The target is the head-tail adaptor protein of Salmonella enterica.

Target sequence: MQVGKLRDRIRLLALTGERDAAGEPLDTVNEVAAVYADVRVVSGREMVRSGVDINQQIFTIRIRAREVLPQWRIEVLSGPNRGVMLSISSVQPDPARKDTIITAATYER

Starting nanobody, numbered sequentially along its chain: DVQLVESGGGLVQPGGSLRLSCAASGFTSNNYALGWFRQAPGKEREFIGAISWAEGILFYAISEKGRFTISRDNSKNTLYLQMNSLRPEDTAVYYCAKKVTLFDKDPSDVDYWGQGTLVTVSS

This is the structural model for those sequences.
Amino acid sequence: MQVGKLRDRIRLLALTGERDAAGEPLDTVNEVAAVYADVRVVSGREMVRSGVDINQQIFTIRIRAREVLPQWRIEVLSGPNRGVMLSISSVQPDPARKDTIITAATYER
Amino acid sequence: DVQLVESGGGLVQPGGSLRLSCAASGFTSNNYALGWFRQAPGKEREFIGAISWAEGILFYAISEKGRFTISRDNSKNTLYLQMNSLRPEDTAVYYCAKKVTLFDKDPSDVDYWGQGTLVTVSS
Repeated sequence: MQVGKLRDRIRLLALTGERDAAGEPLDTVNEVAAVYADVRVVSGREMVRSGVDINQQIFTIRIRAREVLPQWRIEVLSGPNRGVMLSISSVQPDPARKDTIITAATYER
Repeated sequence: DVQLVESGGGLVQPGGSLRLSCAASGFTSNNYALGWFRQAPGKEREFIGAISWAEGILFYAISEKGRFTISRDNSKNTLYLQMNSLRPEDTAVYYCAKKVTLFDKDPSDVDYWGQGTLVTVSS
């Protein structure tokens, strides 16, 4: 029997839609949920082989099946990446495992 | 070394406005949040809100939404707190803080505290 793999924690964040005085969208967020997750960082060697821009780190995140909207953001709550903020690139269901798979990346700097 | 220096506190009448600044220096990465706490006399430090520094993602912890606005100036590496429609219960020492996560209100999430700046709201 395999013990649960979802030992990390993440926070799912929804944009509020607020704007600054100049009318530019703000990235003000509210919490949707904090959930257990399997958080994996794609290695730099994998990123180079695939042609991905190495100025970003790519995360593969598995959570129990639930709605996740691609405009949401993610905060990592545990492990060596605690505090990292991520934008979502894709959300794919895995119905066979009753999971949702999220591909997310750090913001460009 | 990390340094956080608050300024802009003072005495203000009820209904007035005040803008606090926090000059930040000594950081070796951008993977952090900067935020504001306040501590009224005889009370625990209260988390006001924070901004994730690299991403500019904002979170407000208290229901003072609409009166308090957090912003930053990346060119000056400075965090701001704009406080409007001030009330006597806003009297507190206001602290700038370097945080690990954006949302955690627990002071244990704070790596570094500023010295604090006193705001007094009184007629």

All structures and outcomes here are computed predictions, and none has been tested by experiment.

## Candidate 1: Leu58→Asn/Asp104→Ser

The binder's Leu58 in CDR2 and Asp104 in CDR3 change together. Their original partners are unknown, because the starting nanobody cannot be placed reliably on the target. Predicted binding is reduced, and the start remains the running best. The variant has no reliable placement either, so contacts cannot explain the loss.

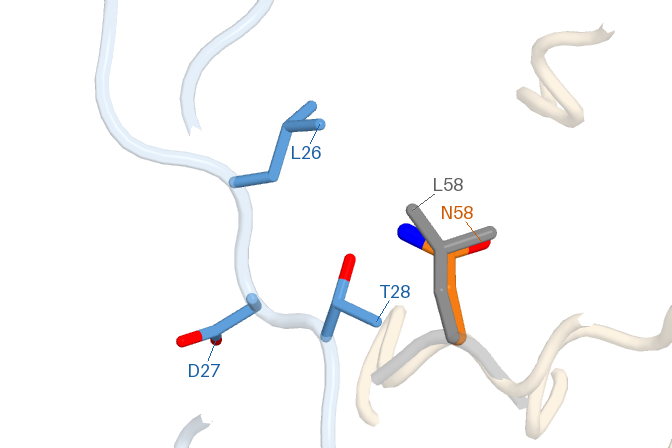
Leu58→Asn near target Leu26, Asp27 and Thr28, with the old side chain in gray, the new one in orange and target residues in blue. Only one of the repeated predictions is pictured each time, with dashes for its possible hydrogen bonds; only those that persist from model to model count as bonds in the text.

## Candidate 2: Glu55→Ser

A short, neutral serine replaces the acidic Glu55 of CDR2, whose contacts are likewise unknown. The mutation is expected to enhance affinity, and this candidate becomes the running best. The nanobody now takes a defined position, with Ser55 against target Tyr107. A small side chain probably fits beside this ring more easily than a long, charged one.

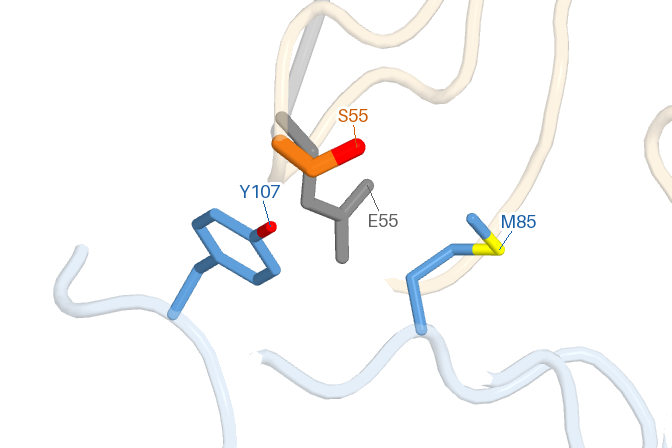
Glu55→Ser with target Met85 and Tyr107.

## Candidate 3: Leu58→Phe

In the running best, Leu58 lies against target Leu26 and Thr28, while its backbone hydrogen-bonds to the backbone of target Asp27 and Val29. With phenylalanine, predicted binding is essentially unchanged, and leucine stays. The side-chain packing disappears but the hydrogen bonds persist, suggesting that the main chain does much of the work here.

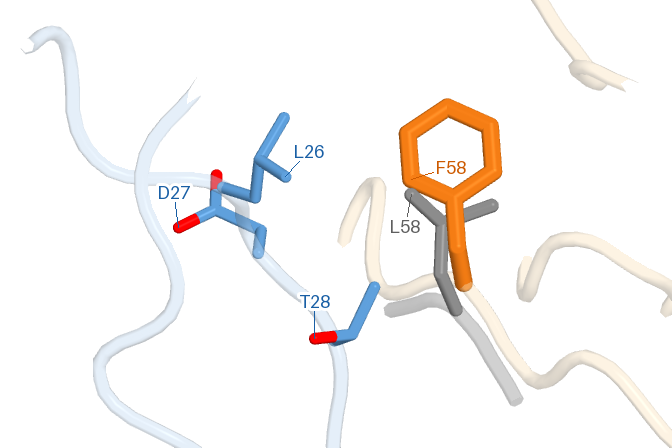
Leu58→Phe beside target Leu26, Asp27 and Thr28.

## Candidate 4: Leu102→Tyr

Leu102 of CDR3 touches target Met85 and makes a hydrogen bond from its backbone to target Glu75. Tyrosine brings a large predicted loss and is not kept. The complex no longer has a dependable arrangement. The longer, rigid side chain may be unable to fit without pulling the backbone away from Glu75.

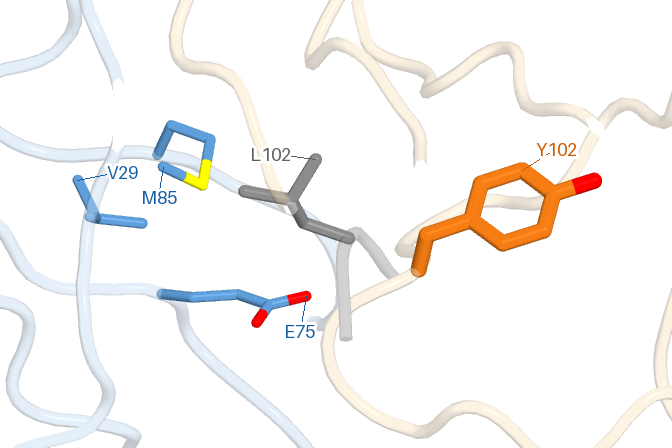
Leu102→Tyr among target Val29, Glu75 and Met85.

## Candidate 5: Ser52→Ile

Isoleucine adds hydrophobic bulk in CDR2, where Ser52 only grazes target Met85. Computed binding goes down sharply, so serine is retained. The variant's position on the target is uncertain. One possibility is that isoleucine, which branches close to the backbone, crowds the loop or the target surface.

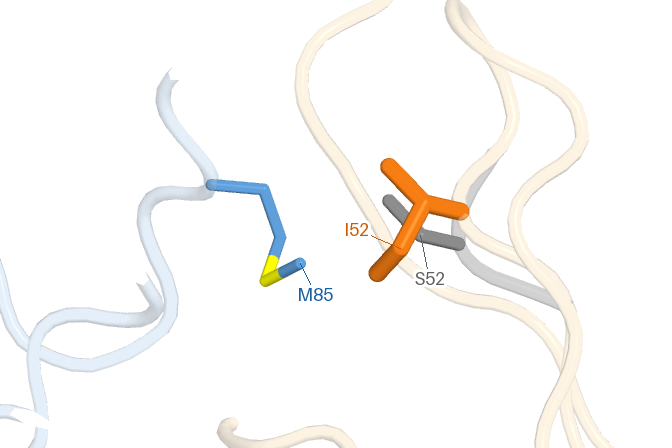
Ser52→Ile next to target Met85.

## Candidate 6: Val100→Pro

Val100 of CDR3, which rests on target Arg82, becomes proline. Predicted binding is greatly improved, and Pro100 joins Ser55 in the running best.

Proline rests on the same arginine, which meanwhile loses its packing with binder Thr101 and its salt bridge to binder Asp109. These contacts do not account for the gain. Because its ring restricts backbone rotation, proline may instead hold CDR3 in a shape that suits the target.

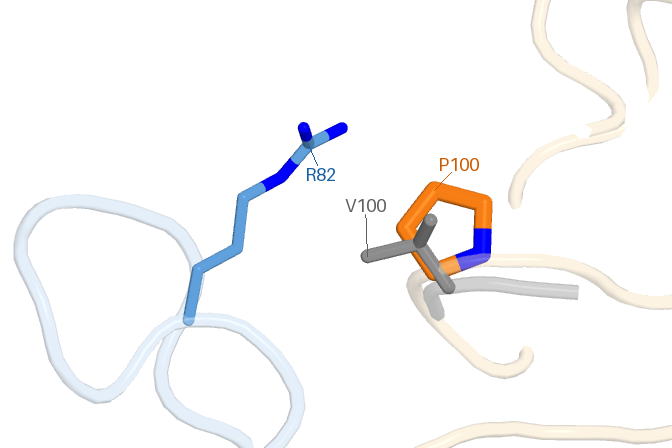
Val100→Pro alongside target Arg82.

## Candidate 7: Ser55→Phe/Pro100→Thr

Both mutated positions change again, with binder Ser55 now contacting target Met85 and Tyr107, and binder Pro100 contacting target Arg82. The pair is expected to reduce affinity severely and is dropped. No trustworthy binding geometry emerges. Phenylalanine could be too bulky and threonine could loosen CDR3, but their effects cannot be separated.

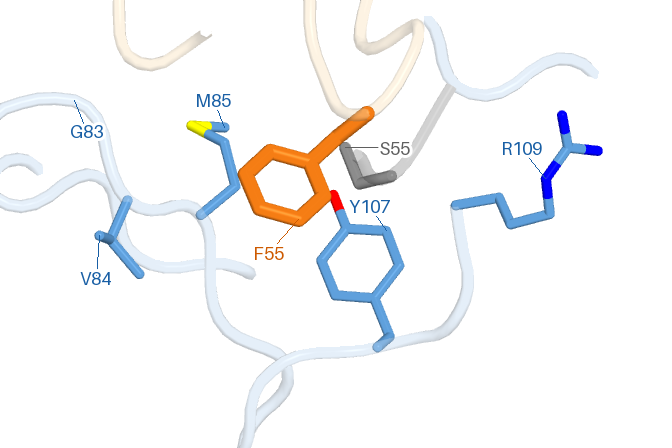
Ser55→Phe with target Gly83, Val84, Met85, Tyr107 and Arg109.

## Candidate 8: Ser52→Asn

The binder's Ser52, still in only glancing contact with target Met85, is exchanged for asparagine. This is expected to hurt binding, and the running best stands. Asn52 nevertheless packs against Met85 and hydrogen-bonds to the backbone of target Gly83. The new contacts leave the loss unexplained, though they may fail to repay the cost of stripping water from an amide.

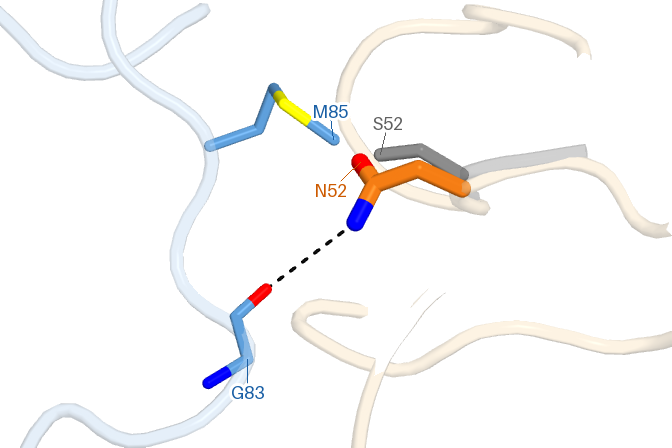
Ser52→Asn near target Gly83 and Met85.

## Candidate 9: Thr101→Trp

Thr101 in CDR3 nestles against target Glu75 and Leu77. With tryptophan in its place, computed binding falls steeply, and the mutation is set aside. The nanobody cannot be positioned with confidence. A site that accommodates threonine probably has too little room for an indole ring.

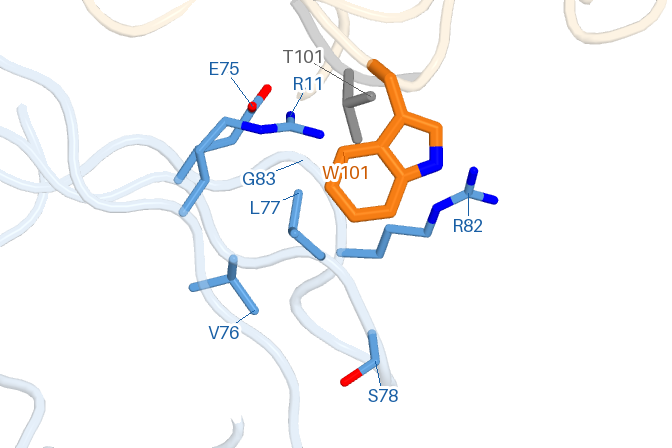
Thr101→Trp, laid onto the earlier design's pose, amid target residues including Arg11, Glu75, Leu77 and Arg82.

## Candidate 10: Leu58→Thr

Threonine introduces a hydroxyl at binder position 58, where leucine touches target Thr28 and pairs with the backbone of target Asp27 and Val29. Predicted affinity holds about level, and Leu58 is kept. Thr58 preserves the pairing and trades the packing for a hydrogen bond to Thr28. As with phenylalanine, the intact backbone interaction may be why the change is tolerated.

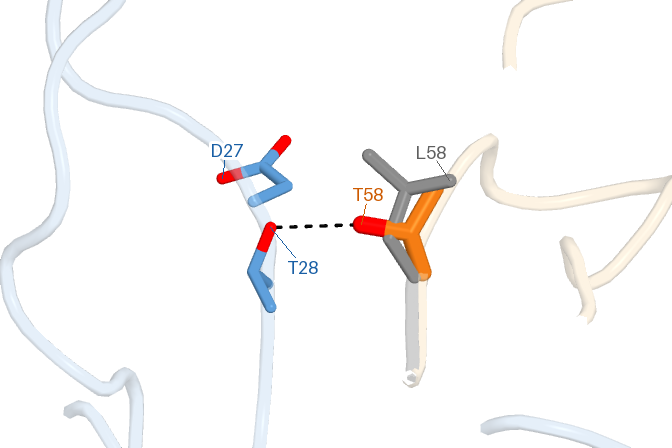
Leu58→Thr beside target Asp27 and Thr28.

## Candidate 11: Asn31→Leu/Thr101→Arg

One mutation falls in CDR1, where Asn31 meets target Val84, and the other in CDR3, where Thr101 meets target Glu75 and Leu77. The predicted loss is large, and neither is carried forward.

The modelled complex is too uncertain to show whether arginine pairs with the acidic Glu75. Crowding at position 101 would fit both this result and the one for tryptophan, although Leu31 may also contribute.

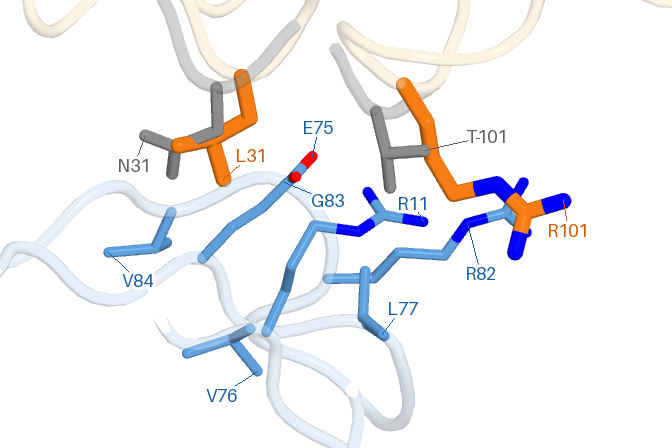
Asn31→Leu/Thr101→Arg with target residues including Glu75, Leu77, Arg82 and Val84.

## Candidate 12: Ser52→Asn/Asp104→Thr

Asparagine again replaces the serine that brushes target Met85, while threonine replaces Asp104 of CDR3, which forms a salt bridge with target Arg82. Computed binding goes up, and both mutations enter the running best.

Asn52 again touches Met85 and hydrogen-bonds to the backbone of target Gly83, whereas Thr104 has no lasting contact with the target. This candidate differs from candidate 8 only at position 104, so Thr104 makes the difference, at least when Asn52 is present. The contacts do not show why giving up a salt bridge should help; an effect on the shape of CDR3 is possible.

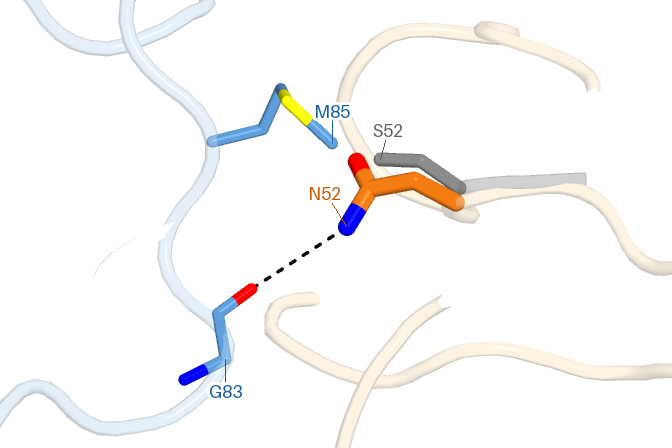
Ser52→Asn, one of the paired mutations, with target Gly83 and Met85.

## Candidate 13: Ser55→Met/Phe103→Asp

Binder Ser55 sits against target Met85 and Tyr107, and Phe103 of CDR3 spreads across target Arg11, Leu13, Val29, Asn30 and Glu31, all in strands. Replacing both is expected to hurt binding badly, and the running best is unaltered.

Asp103 forms a salt bridge with Arg11 but loses the rest of the ring's packing and brings negative charge close to target Glu31 and Glu75. Met55 touches target Met85 and Leu86 but not Tyr107. Elsewhere, binder Asn52 loses its hydrogen bond to target Gly83, and binder Ile57 leaves Tyr107. Lost packing, charge repulsion and a disturbed CDR2 could all play a part.

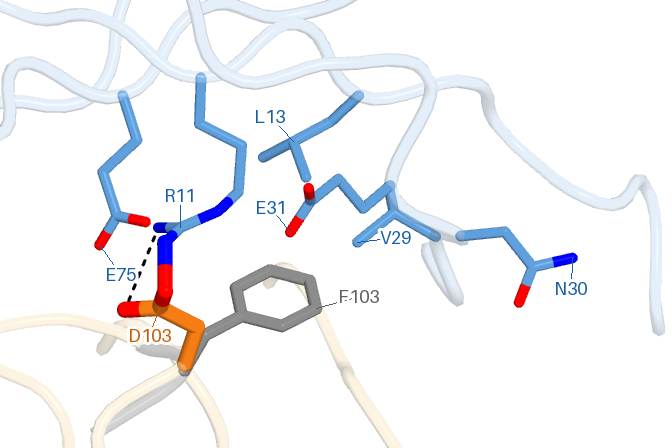
Phe103→Asp among target Arg11, Leu13, Val29, Asn30, Glu31 and Glu75.

## Candidate 14: Leu58→His

Histidine takes the place of binder Leu58, which still contacts target Thr28 and pairs with the backbone of target Asp27 and Val29. Predicted binding is strongly reduced, so leucine remains. His58 keeps the pairing, leans on Asp27 and hydrogen-bonds to Thr28. These contacts resemble those of the tolerated threonine and offer no explanation for the loss.

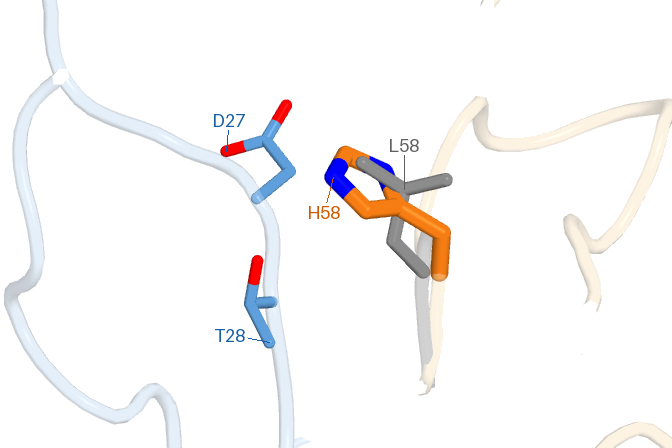
Leu58→His next to target Asp27 and Thr28.

## Candidate 15: Phe103→Ile

The binder's Phe103 now changes alone, putting an aliphatic side chain where the ring covers target Arg11, Leu13 and Val29 through Glu31. A large predicted loss follows, and phenylalanine is retained. The variant finds no well-defined place on the target. Hydrophobicity alone seems insufficient here, and the patch probably needs the reach and flat face of the ring.

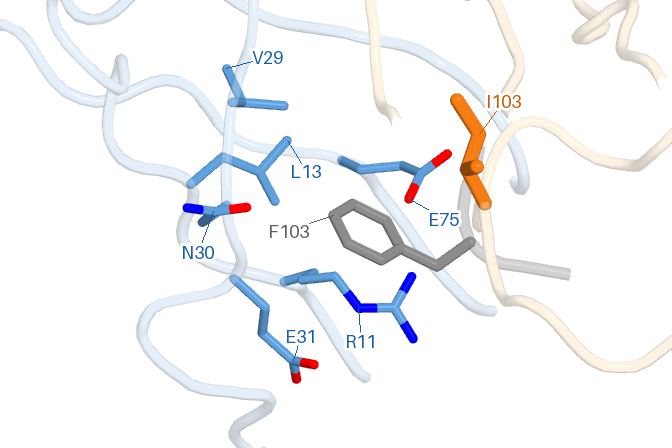
Phe103→Ile, laid onto the earlier design's pose, with target Arg11, Leu13, Val29, Asn30, Glu31 and Glu75.

## Candidate 16: Phe59→Leu

Phe59 of CDR2, which only skims target Val29 and Asn30, becomes leucine. Computed binding stays about the same, and the mutation is not adopted. Leu59 makes faint contact with Val29, while binder Ile57 parts from target Tyr107 and binder Phe103 from target Asn30. The ring at position 59 appears to contribute little.

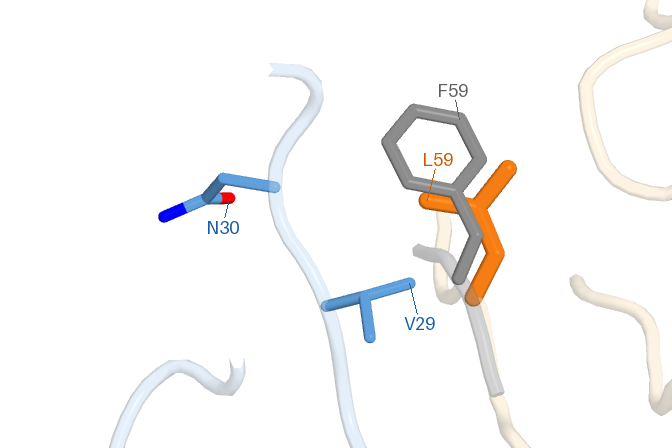
Phe59→Leu near target Val29 and Asn30.

## The overall best

Candidate 12 is the overall best, carrying Ser52→Asn/Glu55→Ser/Val100→Pro/Asp104→Thr. Its predicted binding is far better than that of the start, and its interface is modelled with confidence.

Final sequence: DVQLVESGGGLVQPGGSLRLSCAASGFTSNNYALGWFRQAPGKEREFIGAINWASGILFYAISEKGRFTISRDNSKNTLYLQMNSLRPEDTAVYYCAKKPTLFTKDPSDVDYWGQGTLVTVSS

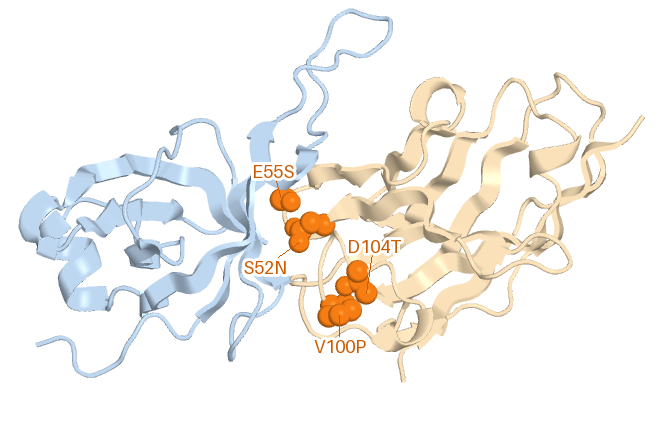
The whole final complex, with the target in pale blue, the binder in pale orange and the side chains that differ from the start as orange spheres.

## What the predictions favor

The predictions favor an interface carried mainly by CDR3 and CDR2. In CDR3, they prefer proline at 100 against target Arg82, a compact threonine at 101 against target Glu75 and Leu77, and leucine at 102 with its backbone bonded to Glu75. Position 103 is best served by phenylalanine, lying across the target strands around Arg11, Leu13 and Val29. At 104, neutral threonine is preferred to aspartate when binder Asn52 is present.

In CDR2, the predictions favor a small serine at 55 beside target Met85 and Tyr107. Position 58 pairs its backbone with target Asp27 and Val29 and accepts leucine, phenylalanine or threonine. Asparagine at 52 is supported only in company with Thr104.

Other modelled contacts are untested by mutation. Binder Ile57 packs among target Val29, Arg73, Met85 and Tyr107, and binder Asn30 hydrogen-bonds to the backbone of target Arg109. From the framework, Tyr60 touches target Thr28 and Lys65 forms a salt bridge with target Glu18.

The predictions argue against large aromatic residues at 101 and 102, isoleucine at 52 or 103, and histidine at 58. Bulky residues at 55, arginine at 101 and aspartate at 103 are also suspect, although each appears only in a double mutant. Overall, this target seems to reward side-chain fit and loop shape more reliably than an added hydrogen bond or salt bridge.